# Refining a helical minibinder against ThiS

A phenylalanine stands just ahead of the glycine-rich tail of ThiS, a small sulfur-carrier protein, here from Bacillales. Beside it lie strands bearing both hydrophobic and acidic side chains, and a 94-residue minibinder was modelled against this surface.

Target sequence: MKLFINGEEMIVPDDVTNVEQLLAYFKLNNKVGIVERNQVIVDRSLHAEEAVTNEDRIEIVQFVGGG

Starting binder: SRKEELYRQIEEVVDDMGRDIDEWERFAREKAPNSIDYEQLLNQAIEIHDNGEEFLEEDAPEEEAEEKLKNLRKILRLLRRNLAKLEERIEAAQ

In silico complex, binder last:
């Protein structure tokens, strides 16, 4: 599927179906400060429940320095 | 030095976020005592503010300080936008 992540177009395997899996695909599971999907922040407790669909716009912002 | 300036700017953003959190806590208490969505955003803001305060206690390399400043500014922008939209919906429902 095609996603827009931090303003960049990216092709991600179709078996990545939620925010938790997306973060795992990029190896960001322990580094994420905020995820916004389609202009709505997704709470950390809901990452596994938030579906990711074709052409979604996602902002991922990491913690720096140990986060 | 450039690193000292970066740390001053990081402290400024952290202080701004702290003032925003005070106002968001007030809104939560007065206007949104039962909003799970509002509470979730507020808790994330508090966590990020704490992370920013911890970073100010560190002596990180200039490159990490640059990235931290950029990331905190972006996070604050996202939080402000999301909380403002949610506040608008909450007040419209009252």
């Amino acid at each position: 599927m095609k996603l827009f992540i931090n303003g960049e177009e990216m092709i991600v395997p179709d078996d990545v179906t939620n925010v938790e899996q997306l973060l795992a695909y990029f190896k960001l599971n322990n580094k994420v400060g905020i995820v916004e999907r389609n202009q709505v922040i997704v709470d950390r407790s809901l990452h596994a429940e938030e579906a990711v669909t074709n052409e979604d716009r996602i902002e991922i912002v990491q913690f720096v320095g140990g986060g | 030095s450039r690193k000292e300036e970066l740390y001053r700017q990081i402290e400024e953003v952290v202080d701004d976020m702290g003032r925003d959190i005070d106002e968001w806590e007030r809104f939560a208490r007065e206007k949104a005592p039962n909003s799970i969505d509002y509470e979730q955003l507020l808790n994330q803001a508090i966590e990020i503010h704490d992370n920013g305060e911890e970073f100010l206690e560190e002596d990180a390399p200039e490159e990490e300080a640059e990235e931290k400043l950029k990331n905190l500014r972006k996070i604050l922008r996202l939080l402000r936008r999301n909380l403002a939209k949610l506040e608008e919906r909450i007040e419209a429902a009252q």

All structures and binding outcomes here came from computation, and none was measured in an experiment.

The binder met the target with its second and third helices. Helix 2 lay against the target's I34, I41, D43, R44 and F63, while helix 3 ran from the target's V64 past V61 and E59 to E36 and Q39. Each round made one mutation in the baseline, the best design up to that point.

## Round 1: K68Q

K68Q, in helix 3, was predicted to bind better and became the baseline. Lysine had packed against the target's V64 and hydrogen-bonded to its backbone, and glutamine did the same. The contacts therefore did not explain the gain, though a shorter, uncharged side chain may sit more comfortably beside valine.

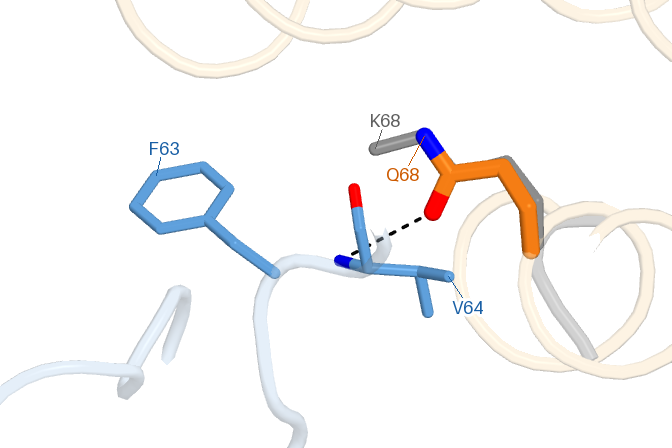
K68Q beside the target's F63 and V64, with the old side chain in gray, the new one in orange and target residues in blue. Throughout, dashed lines are the polar contacts of just the one model drawn; the text counts only contacts that most of the models share.

## Round 2: K85R

With K85R, predicted binding was about the same, and lysine stayed. Either positive side chain could reach from helix 3 to donate a hydrogen bond to the backbone of the target's Q39.

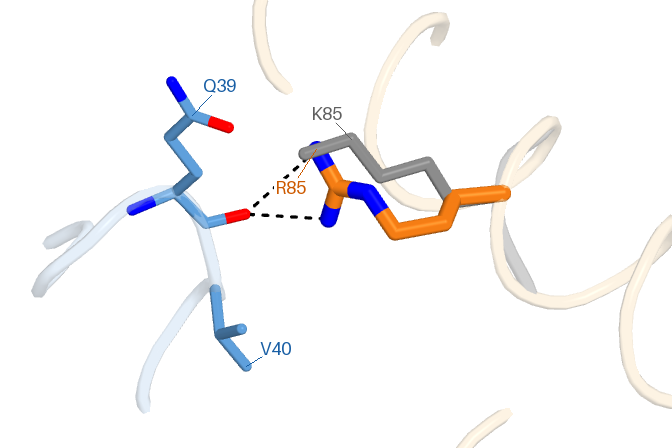
K85R with the target's Q39 and V40.

## Round 3: Q68A

Q68A made little difference to predicted binding, so glutamine was retained. Alanine gave up the hydrogen bond and packing at the target's V64, and the binder's E67 also left that valine. Around the target's F63, the binder's F55 and L72 replaced I48. Since alanine matched glutamine, the earlier gain may have come from removing lysine.

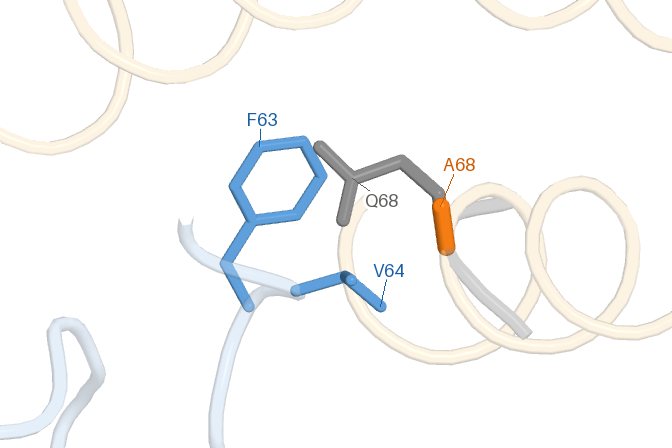
Q68A near the target's F63 and V64.

## Round 4: N82V

N82V was predicted to bind far worse and was discarded. From helix 3, asparagine had hydrogen-bonded to the target's E36 and to the backbone of its I41, while also packing against that isoleucine. Valine's side chain cannot form hydrogen bonds, which may be why no reliable bound arrangement emerged.

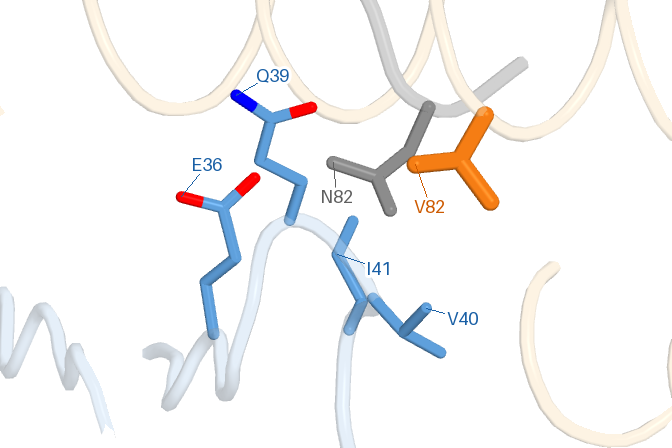
N82V among the target's E36, Q39, V40 and I41.

## Round 5: I48Y

Predicted binding was much weaker with I48Y, which was dropped. Isoleucine in helix 2 had rested on the target's I34 and F63. Tyrosine kept that packing, reached G33, and hydrogen-bonded to the backbone of I34 and V61, but the binder's Q68 lost its bond to the target's V64. Despite the added contacts, the ring was probably too bulky for the helices to seat well.

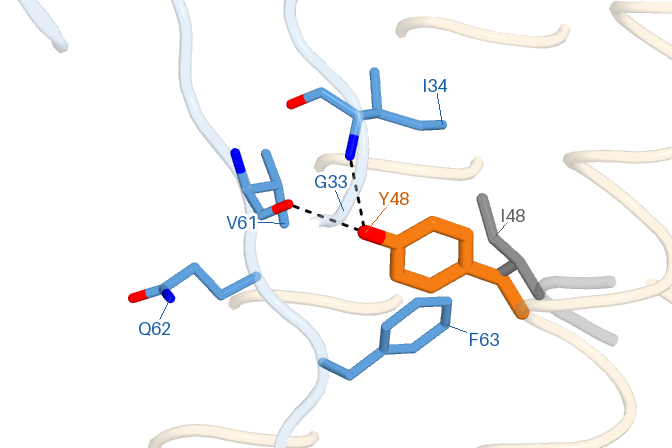
I48Y with the target's G33, I34, V61, Q62 and F63.

## Round 6: N71E

By the model, N71E was far less likely to bind, and the baseline stood. Asparagine in helix 3 had packed on the target's V61 and hydrogen-bonded to the backbone of Q62. Glutamate kept only the packing, and a new contact between the binder's L78 and the target's E36 did not make up for it. The likely cost was the amide, which can donate a hydrogen bond where a carboxylate cannot.

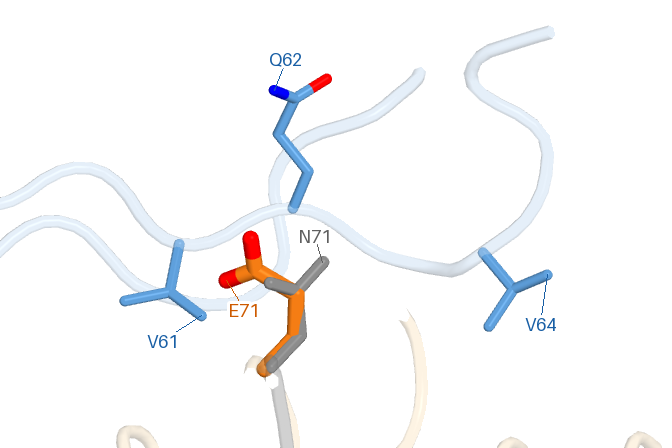
N71E beside the target's V61, Q62 and V64.

## Round 7: E47D

E47D left predicted binding essentially unchanged and was not adopted. Glutamate in helix 2 had formed a salt bridge with the target's R44 and leaned on F63, whereas the shorter aspartate made no lasting contact with the target. Those interactions apparently contributed little.

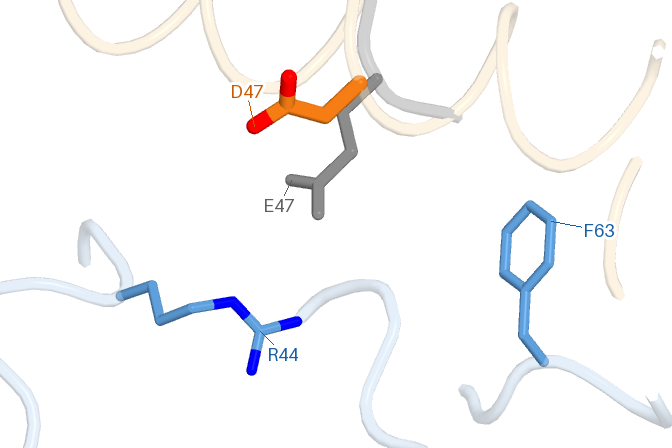
E47D near the target's R44 and F63.

## Round 8: L78H

The L78H variant was predicted to bind worse, so leucine remained. This helix 3 leucine had only grazed the target's I34, E36, I41, E59 and V61. Histidine packed on I34, E36 and E59 and hydrogen-bonded to E36. However, the binder's I48 lost its packing on I34, K74 its packing on E59, and K85 its bond to Q39. The rigid ring seemed to make room at its neighbours' expense.

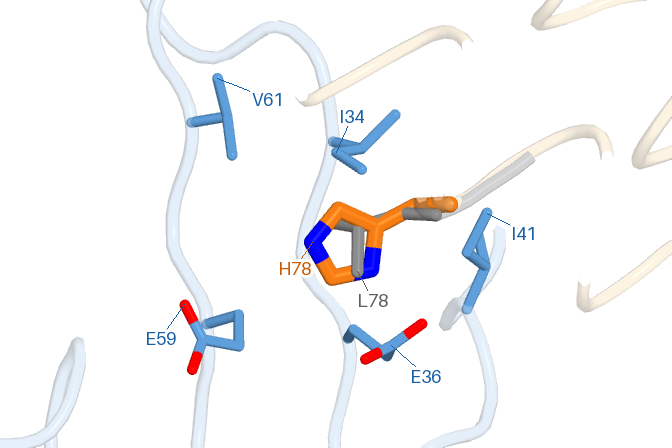
L78H among the target's I34, E36, I41, E59 and V61.

## Round 9: N82L

N82L sharply weakened predicted binding and was set aside. The model could not place this variant on the target with confidence. Leucine resembles asparagine in shape, so the loss pointed to the amide's hydrogen bonds with the target's E36 and I41 backbone.

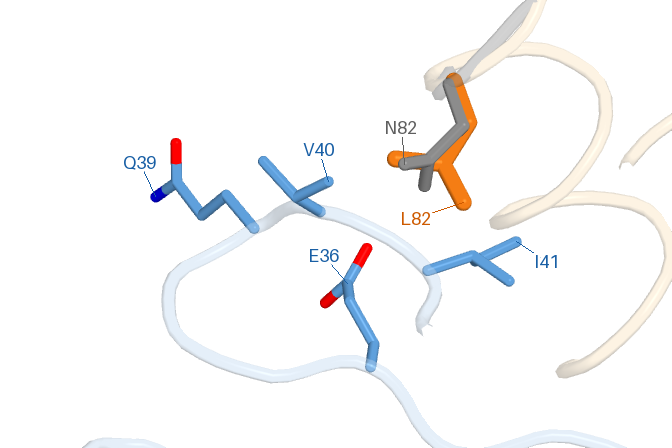
N82L laid onto the earlier design's pose, with the target's E36, Q39, V40 and I41.

## Round 10: L41S

With L41S, the binder was much less likely to bind, by the model, and the mutation was rejected. The binder's L41, in helix 2, had packed against the target's I41, which serine hardly reached. The binder's N82 and K85 also lost their hydrogen bonds to the target's backbone at I41 and Q39. This hydrophobic contact may have steadied the polar ones around it.

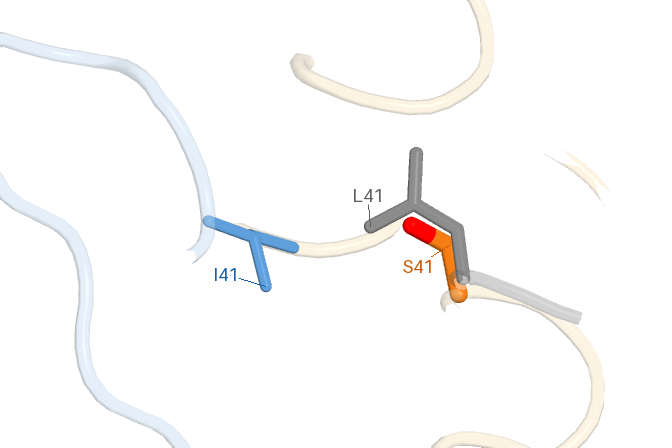
L41S opposite the target's I41.

## Round 11: N82F

Predicted binding fell steeply with N82F, and asparagine was kept. Again there was no dependable model of the complex. Small, medium and large hydrophobic side chains had now all fared badly here, suggesting that extra nonpolar surface could not replace hydrogen bonding to the target's E36 and I41.

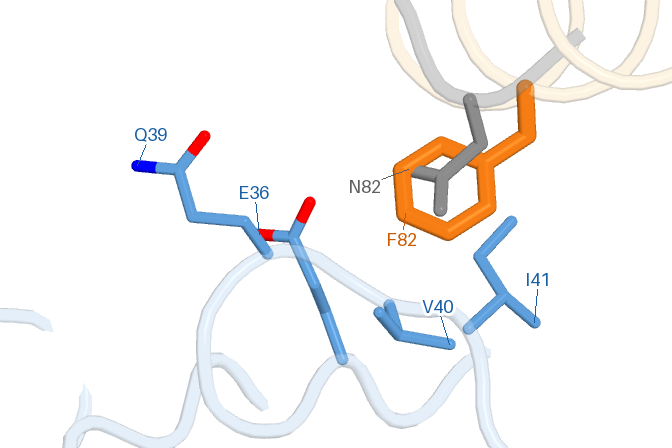
N82F with the target's E36, Q39, V40 and I41.

## Round 12: L41I

L41I was predicted to bind about as well as the baseline, which stayed in place. Like leucine, the new isoleucine packed on the target's I41. Farther away, the binder's Q68 and L72 replaced I48 against the target's F63, and F55 lost contact with the target's V64. Taken with serine, this suggested that hydrophobic bulk mattered more than exact branching.

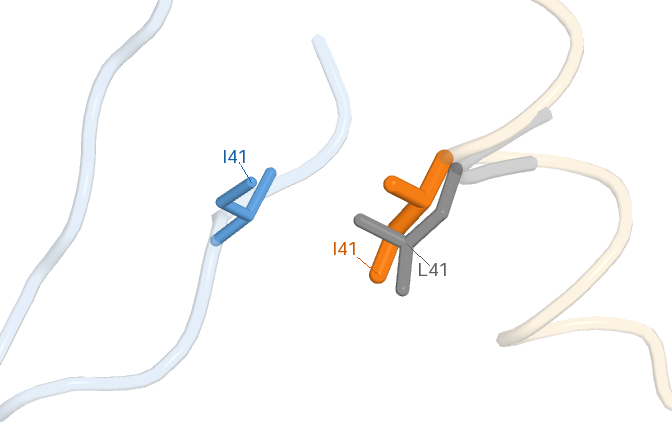
L41I opposite the target's I41.

## Round 13: L78Y

The model made L78Y far less likely to bind, and it was not carried forward. Leucine had fitted loosely over the target's strands, but with tyrosine no convincing bound position was found. Tyrosine is larger than histidine and fared worse, consistent with limited room at this position.

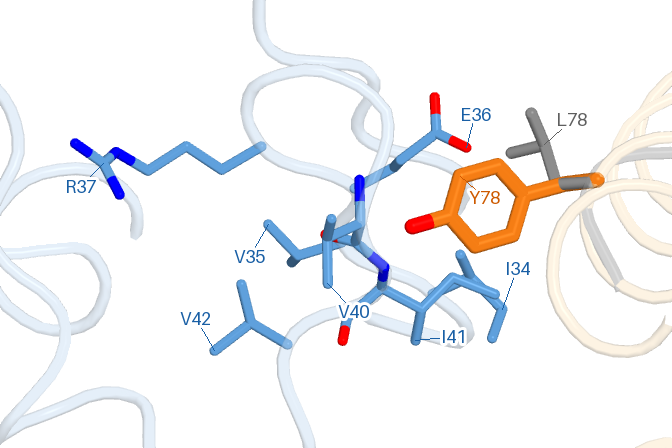
L78Y laid onto the earlier design's pose, with target residues including I34, E36 and I41.

## Round 14: E58Q

E58Q had no clear effect on predicted binding and was left out. This binder loop position only brushed the target's G65 with either side chain, so its charge probably had little to act on.

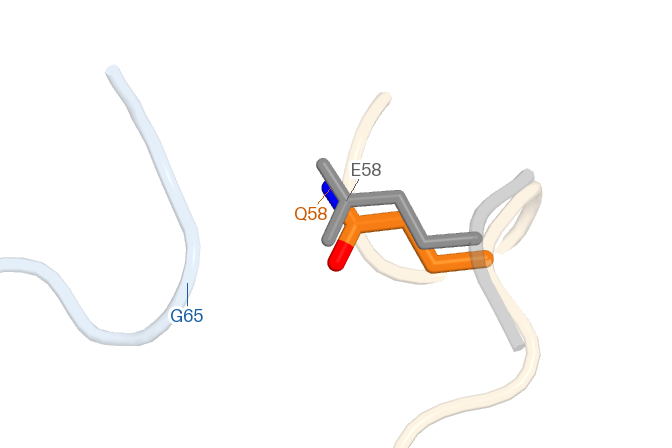
E58Q near the target's G65.

## Round 15: E47N

Predicted binding held steady with E47N, and the baseline did not change. Asparagine lost glutamate's salt bridge to the target's R44 and its packing on F63, and the binder's F55 slipped off the target's V64. Even the negative charge here appeared dispensable, as it often is in salt bridges exposed to water.

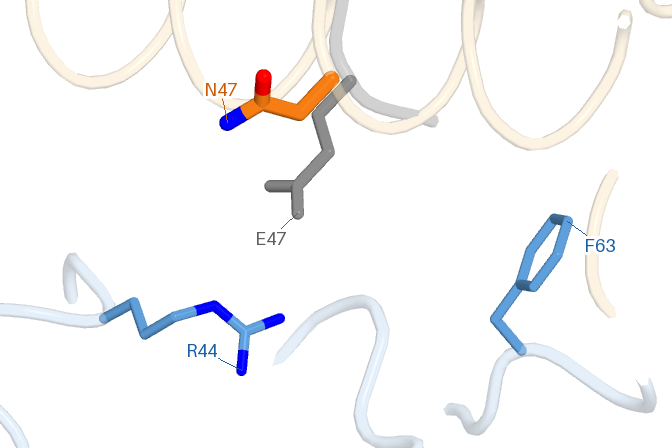
E47N near the target's R44 and F63.

## Round 16: K74Y

K74Y was predicted to bind much worse, so lysine stayed. From helix 3, lysine had packed on the target's E59 and V61 and formed a salt bridge with E59. Tyrosine still touched V61 but offered E59 only a neutral hydrogen bond. Contacts shifted elsewhere too: the binder's E47 and N51 met the target's V32, I48 met G33, and F55 left V64. Lost charge pairing, ring bulk or both could have been responsible.

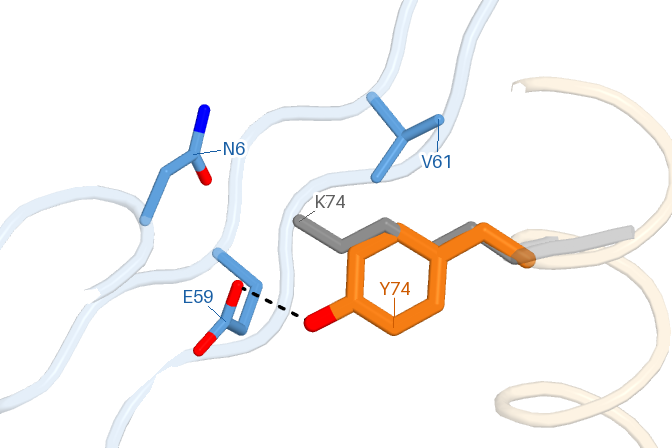
K74Y with the target's N6, E59 and V61.

## Round 17: I48A

Predicted binding was stronger with I48A, which became the baseline. Alanine gave up isoleucine's packing on the target's I34 and scarcely reached F63, and the binder's E64 lost contact with the target's V64. In exchange, the binder's I75 settled onto the target's F63, and L78 onto E36. Together with the tyrosine result, this suggested that less bulk on helix 2 let helix 3 fit more closely.

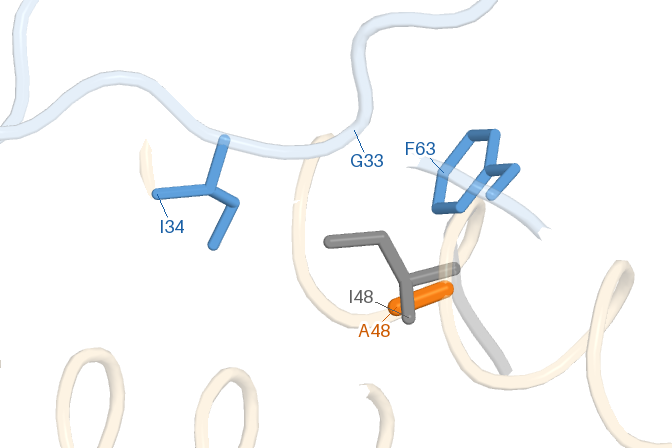
I48A with the target's G33, I34 and F63.

## Round 18: N71L

N71L made binding far less likely, by the model, and was discarded. Leucine packed on the target's V64 instead of V61 and could not bond to the Q62 backbone. The binder's K74 also lost its hydrogen bond to the target's N6, and L78 came away from E36. As with glutamate, the missing amide was the probable cause.

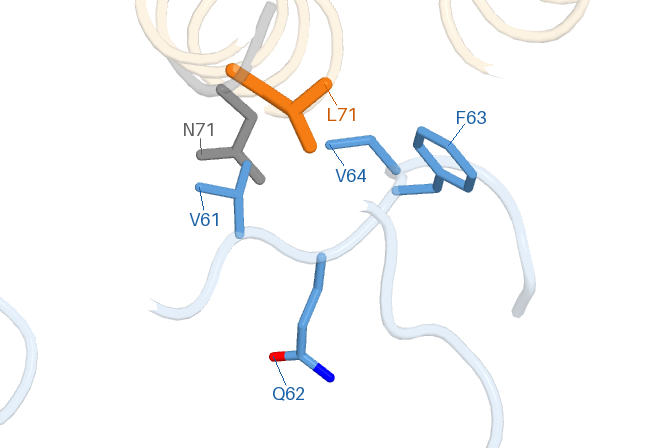
N71L beside the target's V61, Q62, F63 and V64.

## Round 19: K85R

K85R, now tried alongside A48, again left predicted binding about level, and lysine was retained. Arginine simply reproduced the hydrogen bond to the backbone of the target's Q39.

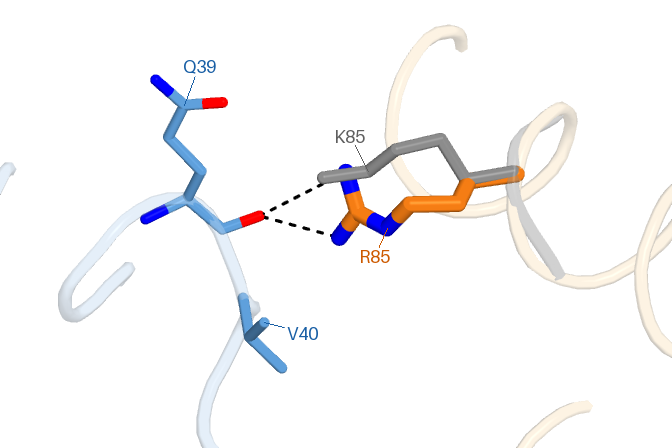
K85R with the target's Q39 and V40.

## The resulting design

The best design carried K68Q and I48A. It was predicted to bind better than the starting binder, and its interface was modelled with confidence.

Final binder: SRKEELYRQIEEVVDDMGRDIDEWERFAREKAPNSIDYEQLLNQAIEAHDNGEEFLEEDAPEEEAEEQLKNLRKILRLLRRNLAKLEERIEAAQ

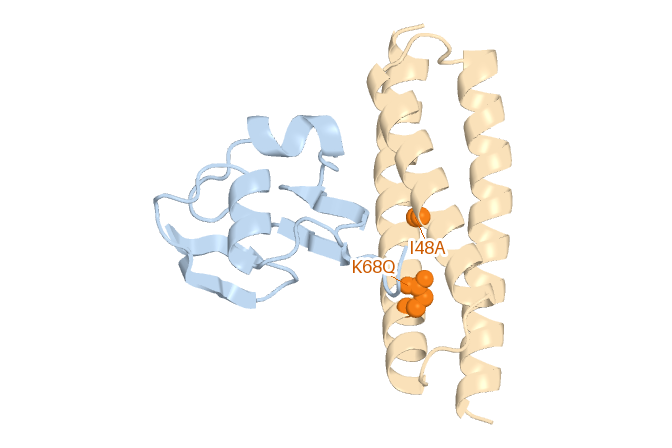
The final complex, with the target in pale blue, the binder in pale orange and the side chains that differ from the start as orange spheres.

## What this target wants from a binder

The predictions favored precisely placed polar side chains along helix 3. The binder's N71 bonded to the backbone of the target's Q62, and N82 to the target's E36 and I41 backbone. Every replacement tried for either asparagine was heavily penalized. Lysine at binder position 74, paired with the target's E59, was strongly preferred to tyrosine.

Between these anchors, the predictions favored modest hydrophobic side chains: leucine or isoleucine at binder position 41 against the target's I41, leucine at 78, and alanine at 48. The binder's I75 covered the target's I34, V61 and F63, although it was never varied. At binder position 68, neutral glutamine or alanine suited the target's V64, while positions 47, 58 and 85 tolerated the conservative changes tried.

The changes to avoid, by these predictions, were rings at binder positions 48, 74 and 78, a small polar residue at 41, and loss of the amides at 71 and 82. Extra contacts from one side chain did not help when they came with a poorer fit for its neighbours.